# Mutational analysis of a nanobody designed against an OmpR/PhoB-type domain-containing protein

The target was a bacterial OmpR/PhoB-type domain-containing protein.

Target sequence: MHKNGHSSVLEVADLKMDLENYEVARGDKKIILTPTEFSLLEYLIRNRDHVVTRDSILNRVWSYESDVQTRVVDVYIGYLRKKIDKPFKNKLIHNVRGFGYTIKTT

Starting nanobody, numbered sequentially: QVQLVESGGGLVQAGGSLRLSCAASGRTSRIFATGWFRQAPGKERESVAAIVLFNGRTHYADSVKGRFTISRDNSKNTVYLQMNSLKPEDTAVYYCAATEGFSFRDPGKYEYWGQGTQVTVSS

Predicted complex (target, then binder):
């Protein structure tokens, strides 16, 4: 079975991410992200329903730069949650203690 | 804090091909997009192509669509421009540039620039 090519829009629940225009919305609410936050969110959504480790996030988003420590992942997850989760009833980003993070509907 | 070095320019006959490389060093993890620009004598610098490094999505000027292909190898911090079916009007100095921001279609929004490599297409 052939996989389709890349979509220009990624979705989890009412969260939509437009890869062509770099726009993010949750329901009717536009969400303004920095480029780093945008890349982090894309990584989470492409791995939806799976736990991604803090090391895999660091490697994918920060390319294991020598001056960047894994705690920066927690900081940026916090920035994302403040923008896409805290204002809304249903939380999408979940911490899996000791392992990493996931984005999912349930 | 980011350095960009182009290579691969030269003289080629019309209809020929060249592959340009742009190697990045320094604090490269903050780069969102890398682009190629060109400037012919007496003309303004124009965008040619850009690639978003995280996901590989590409953007092209209309004048080069179907002839040029931008690509990246993030493990080498290198971006390539494959130029096929070259025409004399492609003659220019080619620059790679990098930006940390979303406005990668605007050459005025690029923070880091290479020194340029000459491409000359003879008729």
């Amino acid at each position: 079975m052939h996989k389709n090519g890349h979509s220009s829009v990624l979705e989890v629940a009412d969260l939509k991410m437009d890869l062509e225009n770099y726009e993010v919305a949750r329901g009717d609410k536009k969400i303004i992200l920095t480029p780093t936050e945008f890349s982090l969110l894309e990584y989470l959504i492409r791995n939806r329903d799976h736990v991604v480790t803090r090391d895999s996030i660091l490697n994918r988003v920060w390319s294991y730069e020598s001056d960047v420590q894994t705690r920066v992942v927690d900081v940026y997850i916090g920035y994302l949650r403040k923008k896409i989760d805290k204002p809304f009833k249903n939380k999408l980003i979940h911490n899996v203690r000791g392992f990493g993070y996931t984005i999912k509907t349930t | 804090q980011v350095q960009l070095v182009e290579s691969g320019g030269g003289l080629v006959q019309a209809g020929g091909s060249l592959r340009l490389s742009c190697a990045a060093s320094g604090r490269t993890s903050r780069i969102f997009a890398t682009g190629w620009f060109r400037q012919a004598p007496g003309k303004e610098r124009e965008s040619v192509a850009a690639i978003v490094l995280f996901n590989g999505r590409t953007h092209y000027a209309d004048s080069v669509k179907g002839r040029f292909t931008i690509s990246r190898d993030n493990s080498k911090n290198t971006v390539y421009l494959q130029m096929n079916s070259l025409k004399p009007e492609d003659t220019a100095v080619y620059y790679c540039a990098a930006t940390e921001g979303f406005s990668f279609r605007d050459p005025g929004k690029y923070e880091y620039w290479g020194q340029g490599t000459q491409v000359t297409v003879s008729s």

All structures and binding outcomes were computed predictions, and none was measured.

## Trial 1

Binder phenylalanine 54 was mutated to serine. This CDR2 residue had packed against target Ser39, Glu42, Tyr43, Arg60 and Val61, with a backbone hydrogen bond to Arg60. With serine in place, predicted binding fell sharply. No reliable pose emerged, probably because serine could not cover the same surface.

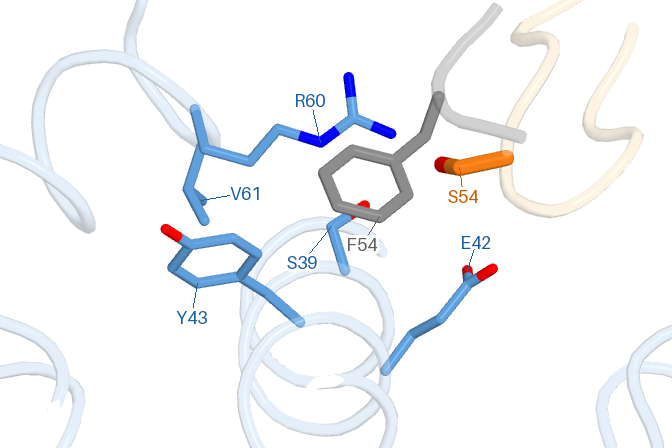
Phenylalanine 54 (gray) to serine (orange), with target Ser39, Glu42, Tyr43, Arg60 and Val61 (blue). The close-ups each come from a single predicted structure, whose polar contacts are dashed; the discussion ignores those that don't recur across predictions.

## Trial 2

In CDR3, glycine 101, which grazed target Pro35, was mutated to isoleucine. Relative to the incumbent, still the starting design, this greatly weakened the predicted association. The binder could not be placed with confidence, suggesting little room for a branched side chain.

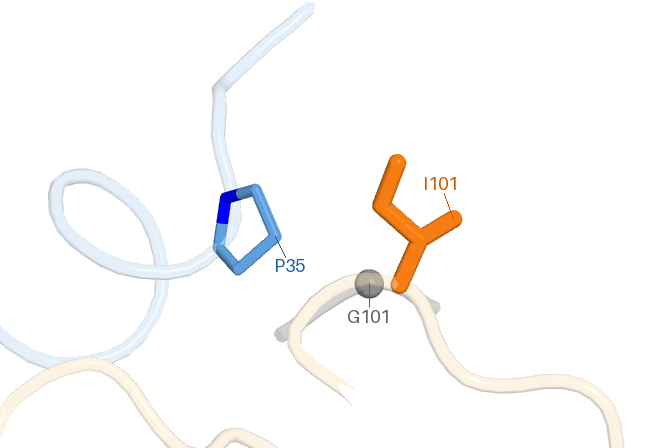
Glycine 101 to isoleucine, superimposed on the earlier pose, with target Pro35.

## Trial 3

Binder phenylalanine 54, lying against the target helices around Tyr43 and Val61, was mutated to methionine. The modelled variant was seemingly a far weaker binder. Its pose was uncertain, suggesting that a flexible hydrophobic chain could not replace the flat ring.

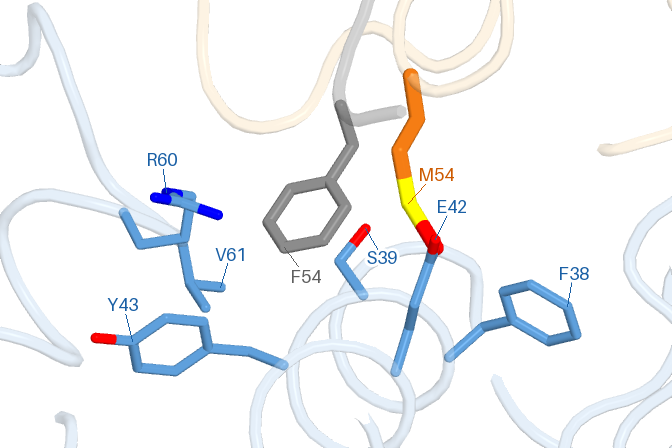
Phenylalanine 54 to methionine, with target Ser39, Glu42, Tyr43, Arg60 and Val61.

## Trial 4

CDR2 asparagine 55, which packed against and hydrogen-bonded to target Glu42, was mutated to tyrosine. With tyrosine in place, computed binding dropped steeply. No dependable complex formed; the ring may have been too large to reproduce the amide's bond.

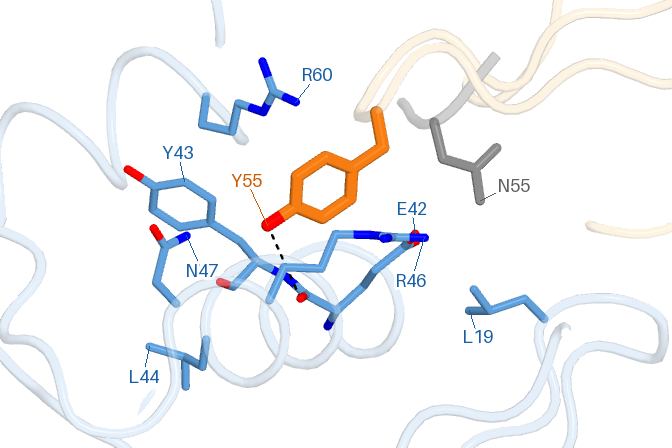
Asparagine 55 to tyrosine, with target residues including Glu42, Tyr43 and Arg46.

## Trial 5

CDR3 phenylalanine 102, nestled against target Tyr22, Thr34, Pro35 and Phe38, was mutated to arginine. Relative to the incumbent, the mutation severely weakened the predicted association. The pose was unresolved, plausibly because this largely nonpolar patch accommodated a charge poorly.

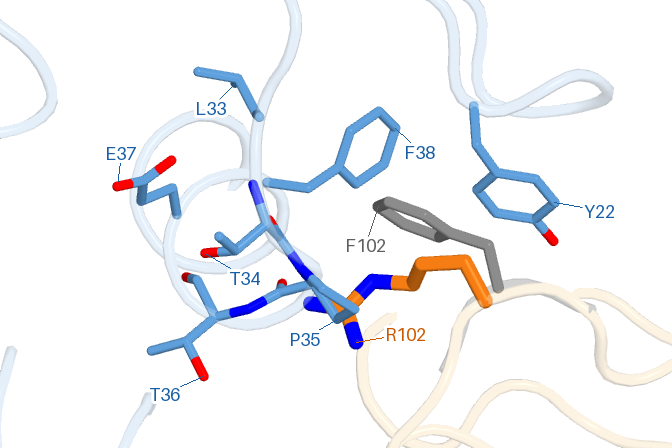
Phenylalanine 102 to arginine, superimposed on the earlier pose, with target Tyr22, Thr34, Pro35 and Phe38.

## Trial 6

CDR3 phenylalanine 104, which rested on target Tyr22, was mutated to valine. Modelled with the target, the variant appeared to bind more strongly and became the incumbent. Val104 only brushed Tyr22, so the contacts did not explain the gain.

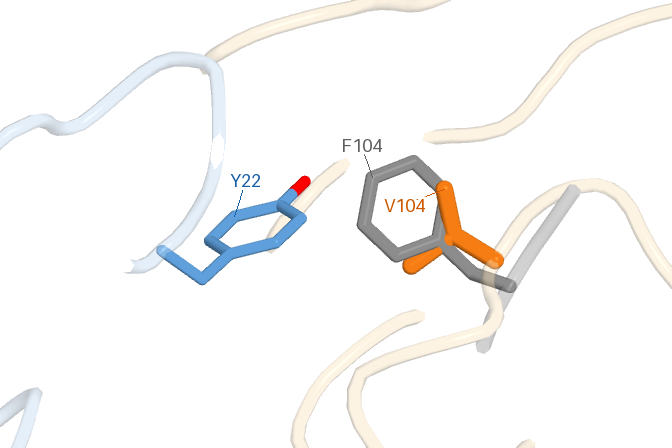
Phenylalanine 104 to valine, with target Tyr22.

## Trial 7

CDR1 phenylalanine 32, packed against target Tyr22 and Pro35, was mutated to asparagine. With asparagine in place, predicted binding fell markedly. No convincing pose remained; a small polar amide was presumably a poor partner for those rings.

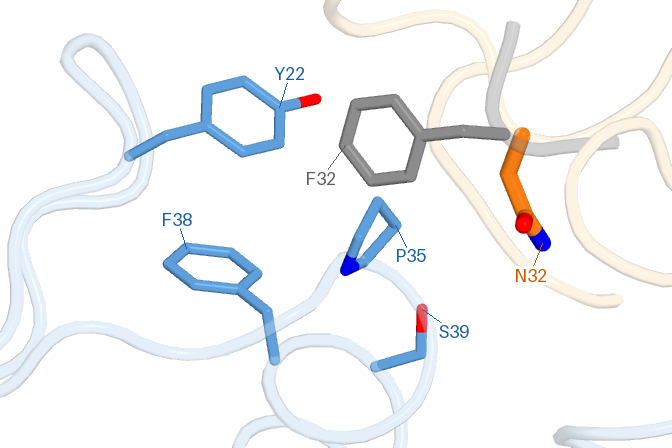
Phenylalanine 32 to asparagine, with target Tyr22, Pro35, Phe38 and Ser39.

## Trial 8

CDR2 histidine 59, hydrogen-bonded to target Tyr22, was mutated to phenylalanine. Compared with the incumbent, the computed association was much weaker. The binder's placement was uncertain, perhaps because the new ring lacked the nitrogens needed for that bond.

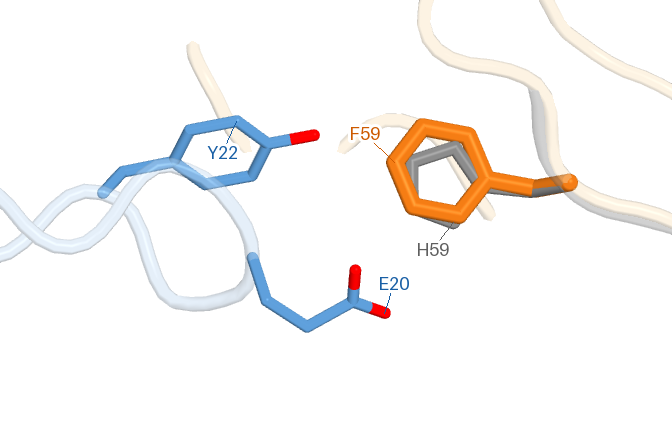
Histidine 59 to phenylalanine, superimposed on the earlier pose, with target Glu20 and Tyr22.

## Trial 9

Binder phenylalanine 32, the partner of target Tyr22 and Pro35, was mutated to tyrosine. The modelled variant seemed a far weaker binder and had no reliable pose. The only addition was a hydroxyl, suggesting a site too tight or too nonpolar to accept it.

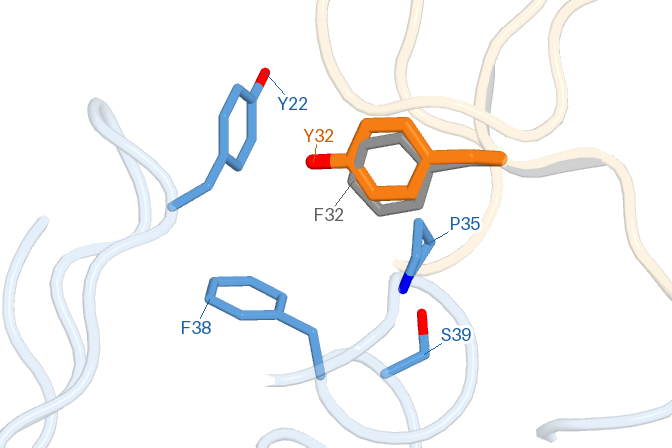
Phenylalanine 32 to tyrosine, superimposed on the earlier pose, with target Tyr22, Pro35, Phe38 and Ser39.

## Trial 10

Binder phenylalanine 102, which covered target Tyr22, Thr34, Pro35 and Phe38, was mutated to valine. With valine in place, expected binding declined sharply. The complex was poorly defined; although nonpolar, valine was probably too short to span the patch.

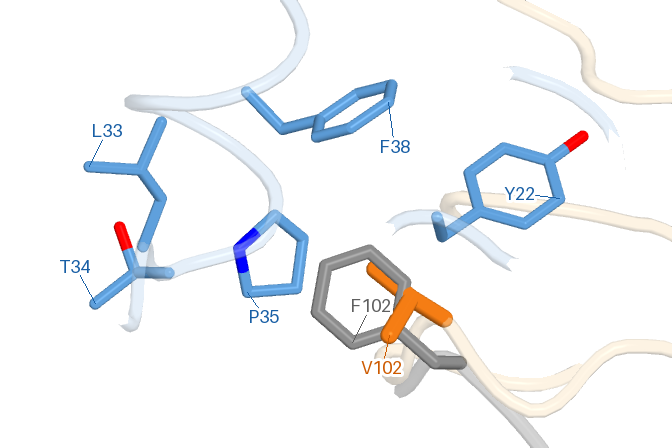
Phenylalanine 102 to valine, with target Tyr22, Leu33, Thr34, Pro35 and Phe38.

## Trial 11

Two binder mutations were combined: valine 52 to isoleucine and phenylalanine 102 to leucine. Val52, in CDR2, had contacted target Tyr22, while Phe102 spanned target Tyr22, Thr34, Pro35 and Phe38. Relative to the incumbent, the pair weakened the predicted association and was dropped.

Ile52 stayed against Tyr22, whereas Leu102 retained only Tyr22 and Pro35. Binder His59 gained packing against target Glu20 and Tyr22, and binder Val104 against Tyr22. However, binder Arg27 lost a salt bridge to target Asp67, and binder Phe54 lost its packing against target Tyr43. Leucine's smaller footprint was a plausible cause, although this trial did not isolate it.

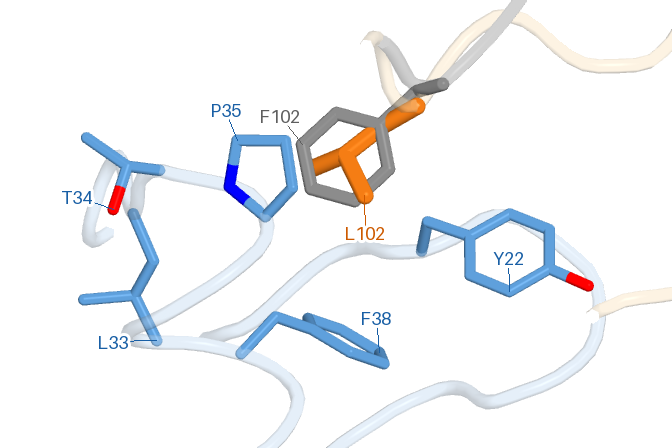
Phenylalanine 102 to leucine, with target Tyr22, Leu33, Thr34, Pro35 and Phe38.

## Trial 12

In CDR3, glutamate 100 was mutated to asparagine and glycine 101 to serine. Each had only skimmed target Pro35. The modelled variant was seemingly a stronger binder and became the incumbent. Asn100 packed against Pro35, Ser101 remained in marginal contact, and binder Phe102 now reached target Leu33. The loop may have seated more closely, but neither mutation could be credited alone.

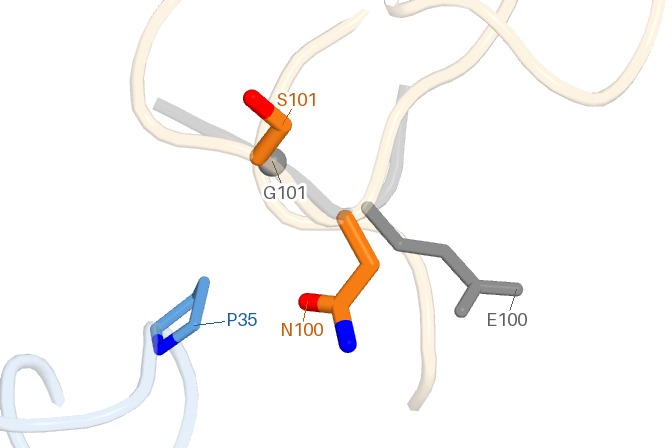
Glutamate 100 to asparagine and glycine 101 to serine, with target Pro35.

## Trial 13

Binder phenylalanine 54 was mutated to serine and serine 101 to glutamine. The former had covered the target surface around Tyr43 and Val61, and the latter grazed target Pro35. With both mutations in place, predicted binding fell steeply.

Ser54 hydrogen-bonded to target Ser39 but made none of the ring's packing, and Gln101 scarcely met Pro35. Packing was also lost between binder Val52 and target Tyr22, and between binder Asn100 and Pro35. Given trial 1, removing the ring was probably enough to explain the decline.

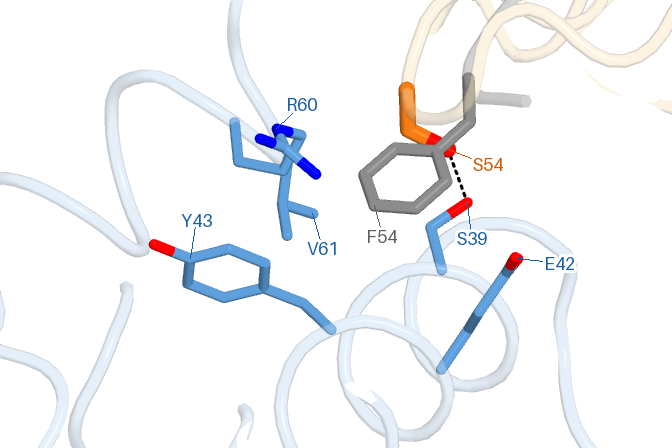
Phenylalanine 54 to serine, with target Ser39, Glu42, Tyr43, Arg60 and Val61.

## Trial 14

Binder valine 52, resting against target Tyr22, was mutated to isoleucine alone. Relative to the incumbent, this strengthened the predicted association and was carried forward. Ile52 kept the Tyr22 contact. In CDR1, Arg27 gained packing against target Tyr64, while Arg30 gained packing against target Thr36 and a hydrogen bond to target Ser39. The extra carbon may have adjusted how the binder sat. The result also pointed to Leu102 as the likely liability in trial 11.

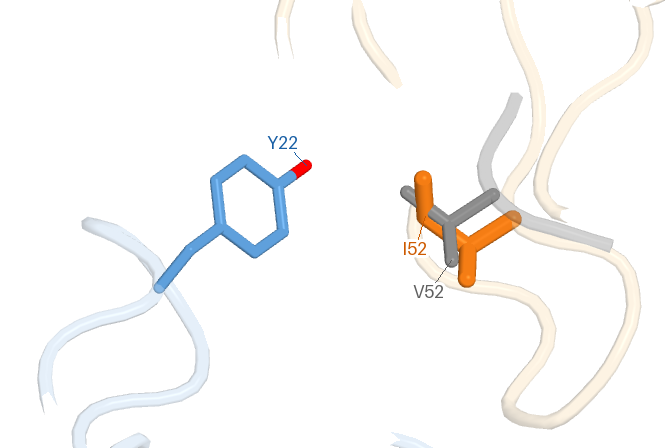
Valine 52 to isoleucine, with target Tyr22.

## Trial 15

Binder asparagine 55 was mutated to arginine and serine 101 back to glycine. Asn55 had hydrogen-bonded to and packed against target Glu42, while Ser101 brushed target Pro35. The modelled variant appeared to bind far more weakly and lacked a trustworthy pose. Despite its complementary charge, arginine may have been too large, like tyrosine earlier, though the reversion could also have contributed.

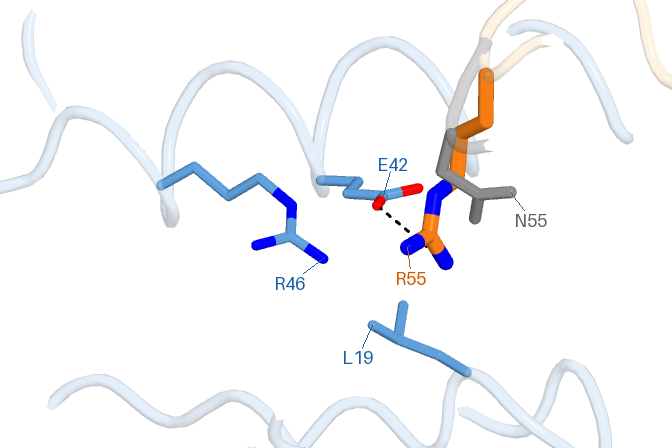
Asparagine 55 to arginine, with target Leu19, Glu42 and Arg46.

## Trial 16

CDR1 arginine 27 was mutated to glutamate. It had packed against target Tyr64, formed a salt bridge with target Glu65 and hydrogen-bonded through its backbone to target Ser66. With glutamate in place, computed binding dropped sharply.

Glu27 made no persistent contact and the pose shifted. Binder Arg30 lost its packing against target Thr36 and its hydrogen bonds to target Ser39 and the Val61 backbone. Charge reversal beside this acidic target loop probably turned attraction into repulsion.

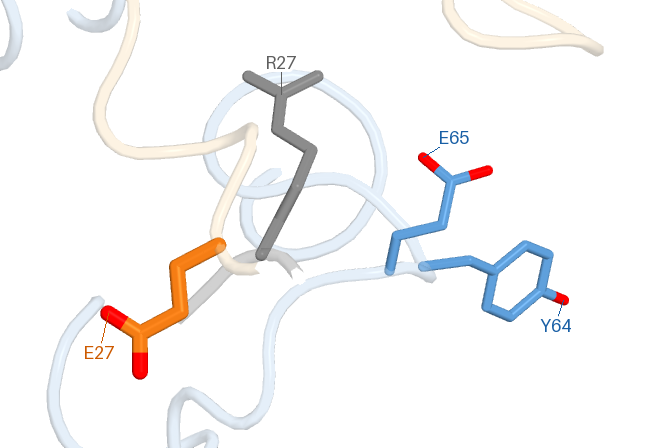
Arginine 27 to glutamate, with target Tyr64 and Glu65.

## Trial 17

Binder serine 29 was mutated to glycine and asparagine 100 to proline. In the incumbent, Ser29 lightly touched target Glu65, and Asn100 by now only grazed target Pro35 and Thr36. Relative to that design, the pair weakened the predicted association.

Gly29 skimmed target Tyr64 and Glu65, and Pro100 skimmed Pro35. Binder Arg27 no longer packed against Tyr64, and binder Arg30 lost its hydrogen bonds to target Ser39 and Val61. Altered backbone flexibility in either loop might have been responsible.

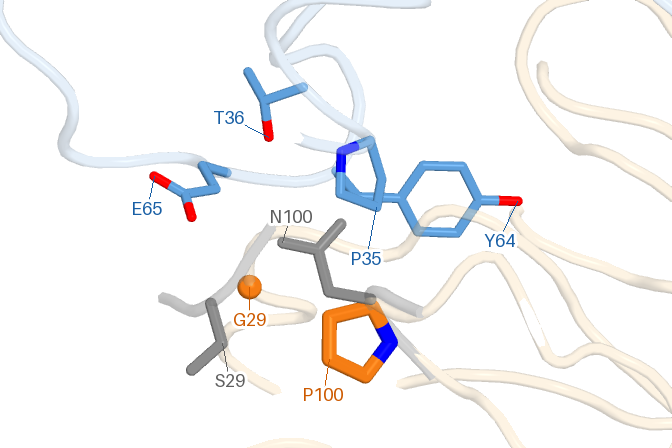
Asparagine 100 to proline and serine 29 to glycine, with target Pro35, Thr36, Tyr64 and Glu65.

## Trial 18

Binder phenylalanine 102, in contact with target Tyr22, Leu33, Thr34, Pro35 and Phe38, was mutated to leucine alone. Modelled in complex, the variant was seemingly a weaker binder.

Leu102 kept Tyr22, Pro35 and Phe38 but missed Leu33 and Thr34. Binder Arg57 gained a hydrogen bond to the target Leu19 backbone, and binder His59 packed against target Glu20 and Tyr22. Meanwhile, binder Arg27 lost its packing against target Tyr64, and binder Arg30 its contacts with target Thr36 and Ser39. Leucine apparently filled the site only partly.

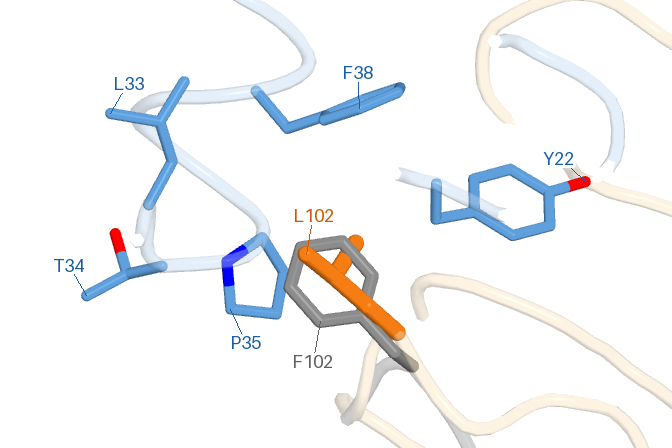
Phenylalanine 102 to leucine, with target Tyr22, Leu33, Thr34, Pro35 and Phe38.

## Final design and target preferences

The best design, from trial 14, was predicted to bind far better than the starting nanobody. It carried valine 52 to isoleucine, glutamate 100 to asparagine, glycine 101 to serine and phenylalanine 104 to valine.

Final sequence: QVQLVESGGGLVQAGGSLRLSCAASGRTSRIFATGWFRQAPGKERESVAAIILFNGRTHYADSVKGRFTISRDNSKNTVYLQMNSLKPEDTAVYYCAATNSFSVRDPGKYEYWGQGTQVTVSS

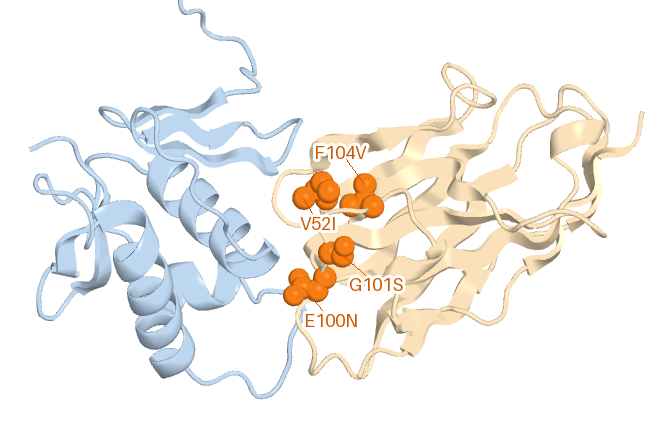
The final complex, with the target in pale blue, the binder in pale orange and side chains differing from the start as orange spheres.

The predictions favored phenylalanine at binder positions 32 and 102, against target Tyr22 and Pro35, and at position 54, against the target helices bearing Tyr43 and Val61. Around these rings, they favored specific polar partners: binder Asn55 for target Glu42, binder His59 for target Tyr22, and a positive Arg27 for the acidic target loop at Glu65. Binder Arg30 and Arg57 also engaged the target, the latter through a salt bridge to Glu20, and binder Leu53, Asn74 and Asn77 lay against target Tyr64, but none of these was varied.

Predicted gains came from a slightly larger aliphatic residue at binder position 52, a smaller one at 104, and the compact polar pair Asn100 and Ser101. The predictions disfavored smaller, more flexible or more polar replacements for the central phenylalanines. They also argued against bulk at position 55, loss of hydrogen bonding at 59, isoleucine at 101, negative charge at 27, and glycine at 29 combined with proline at 100.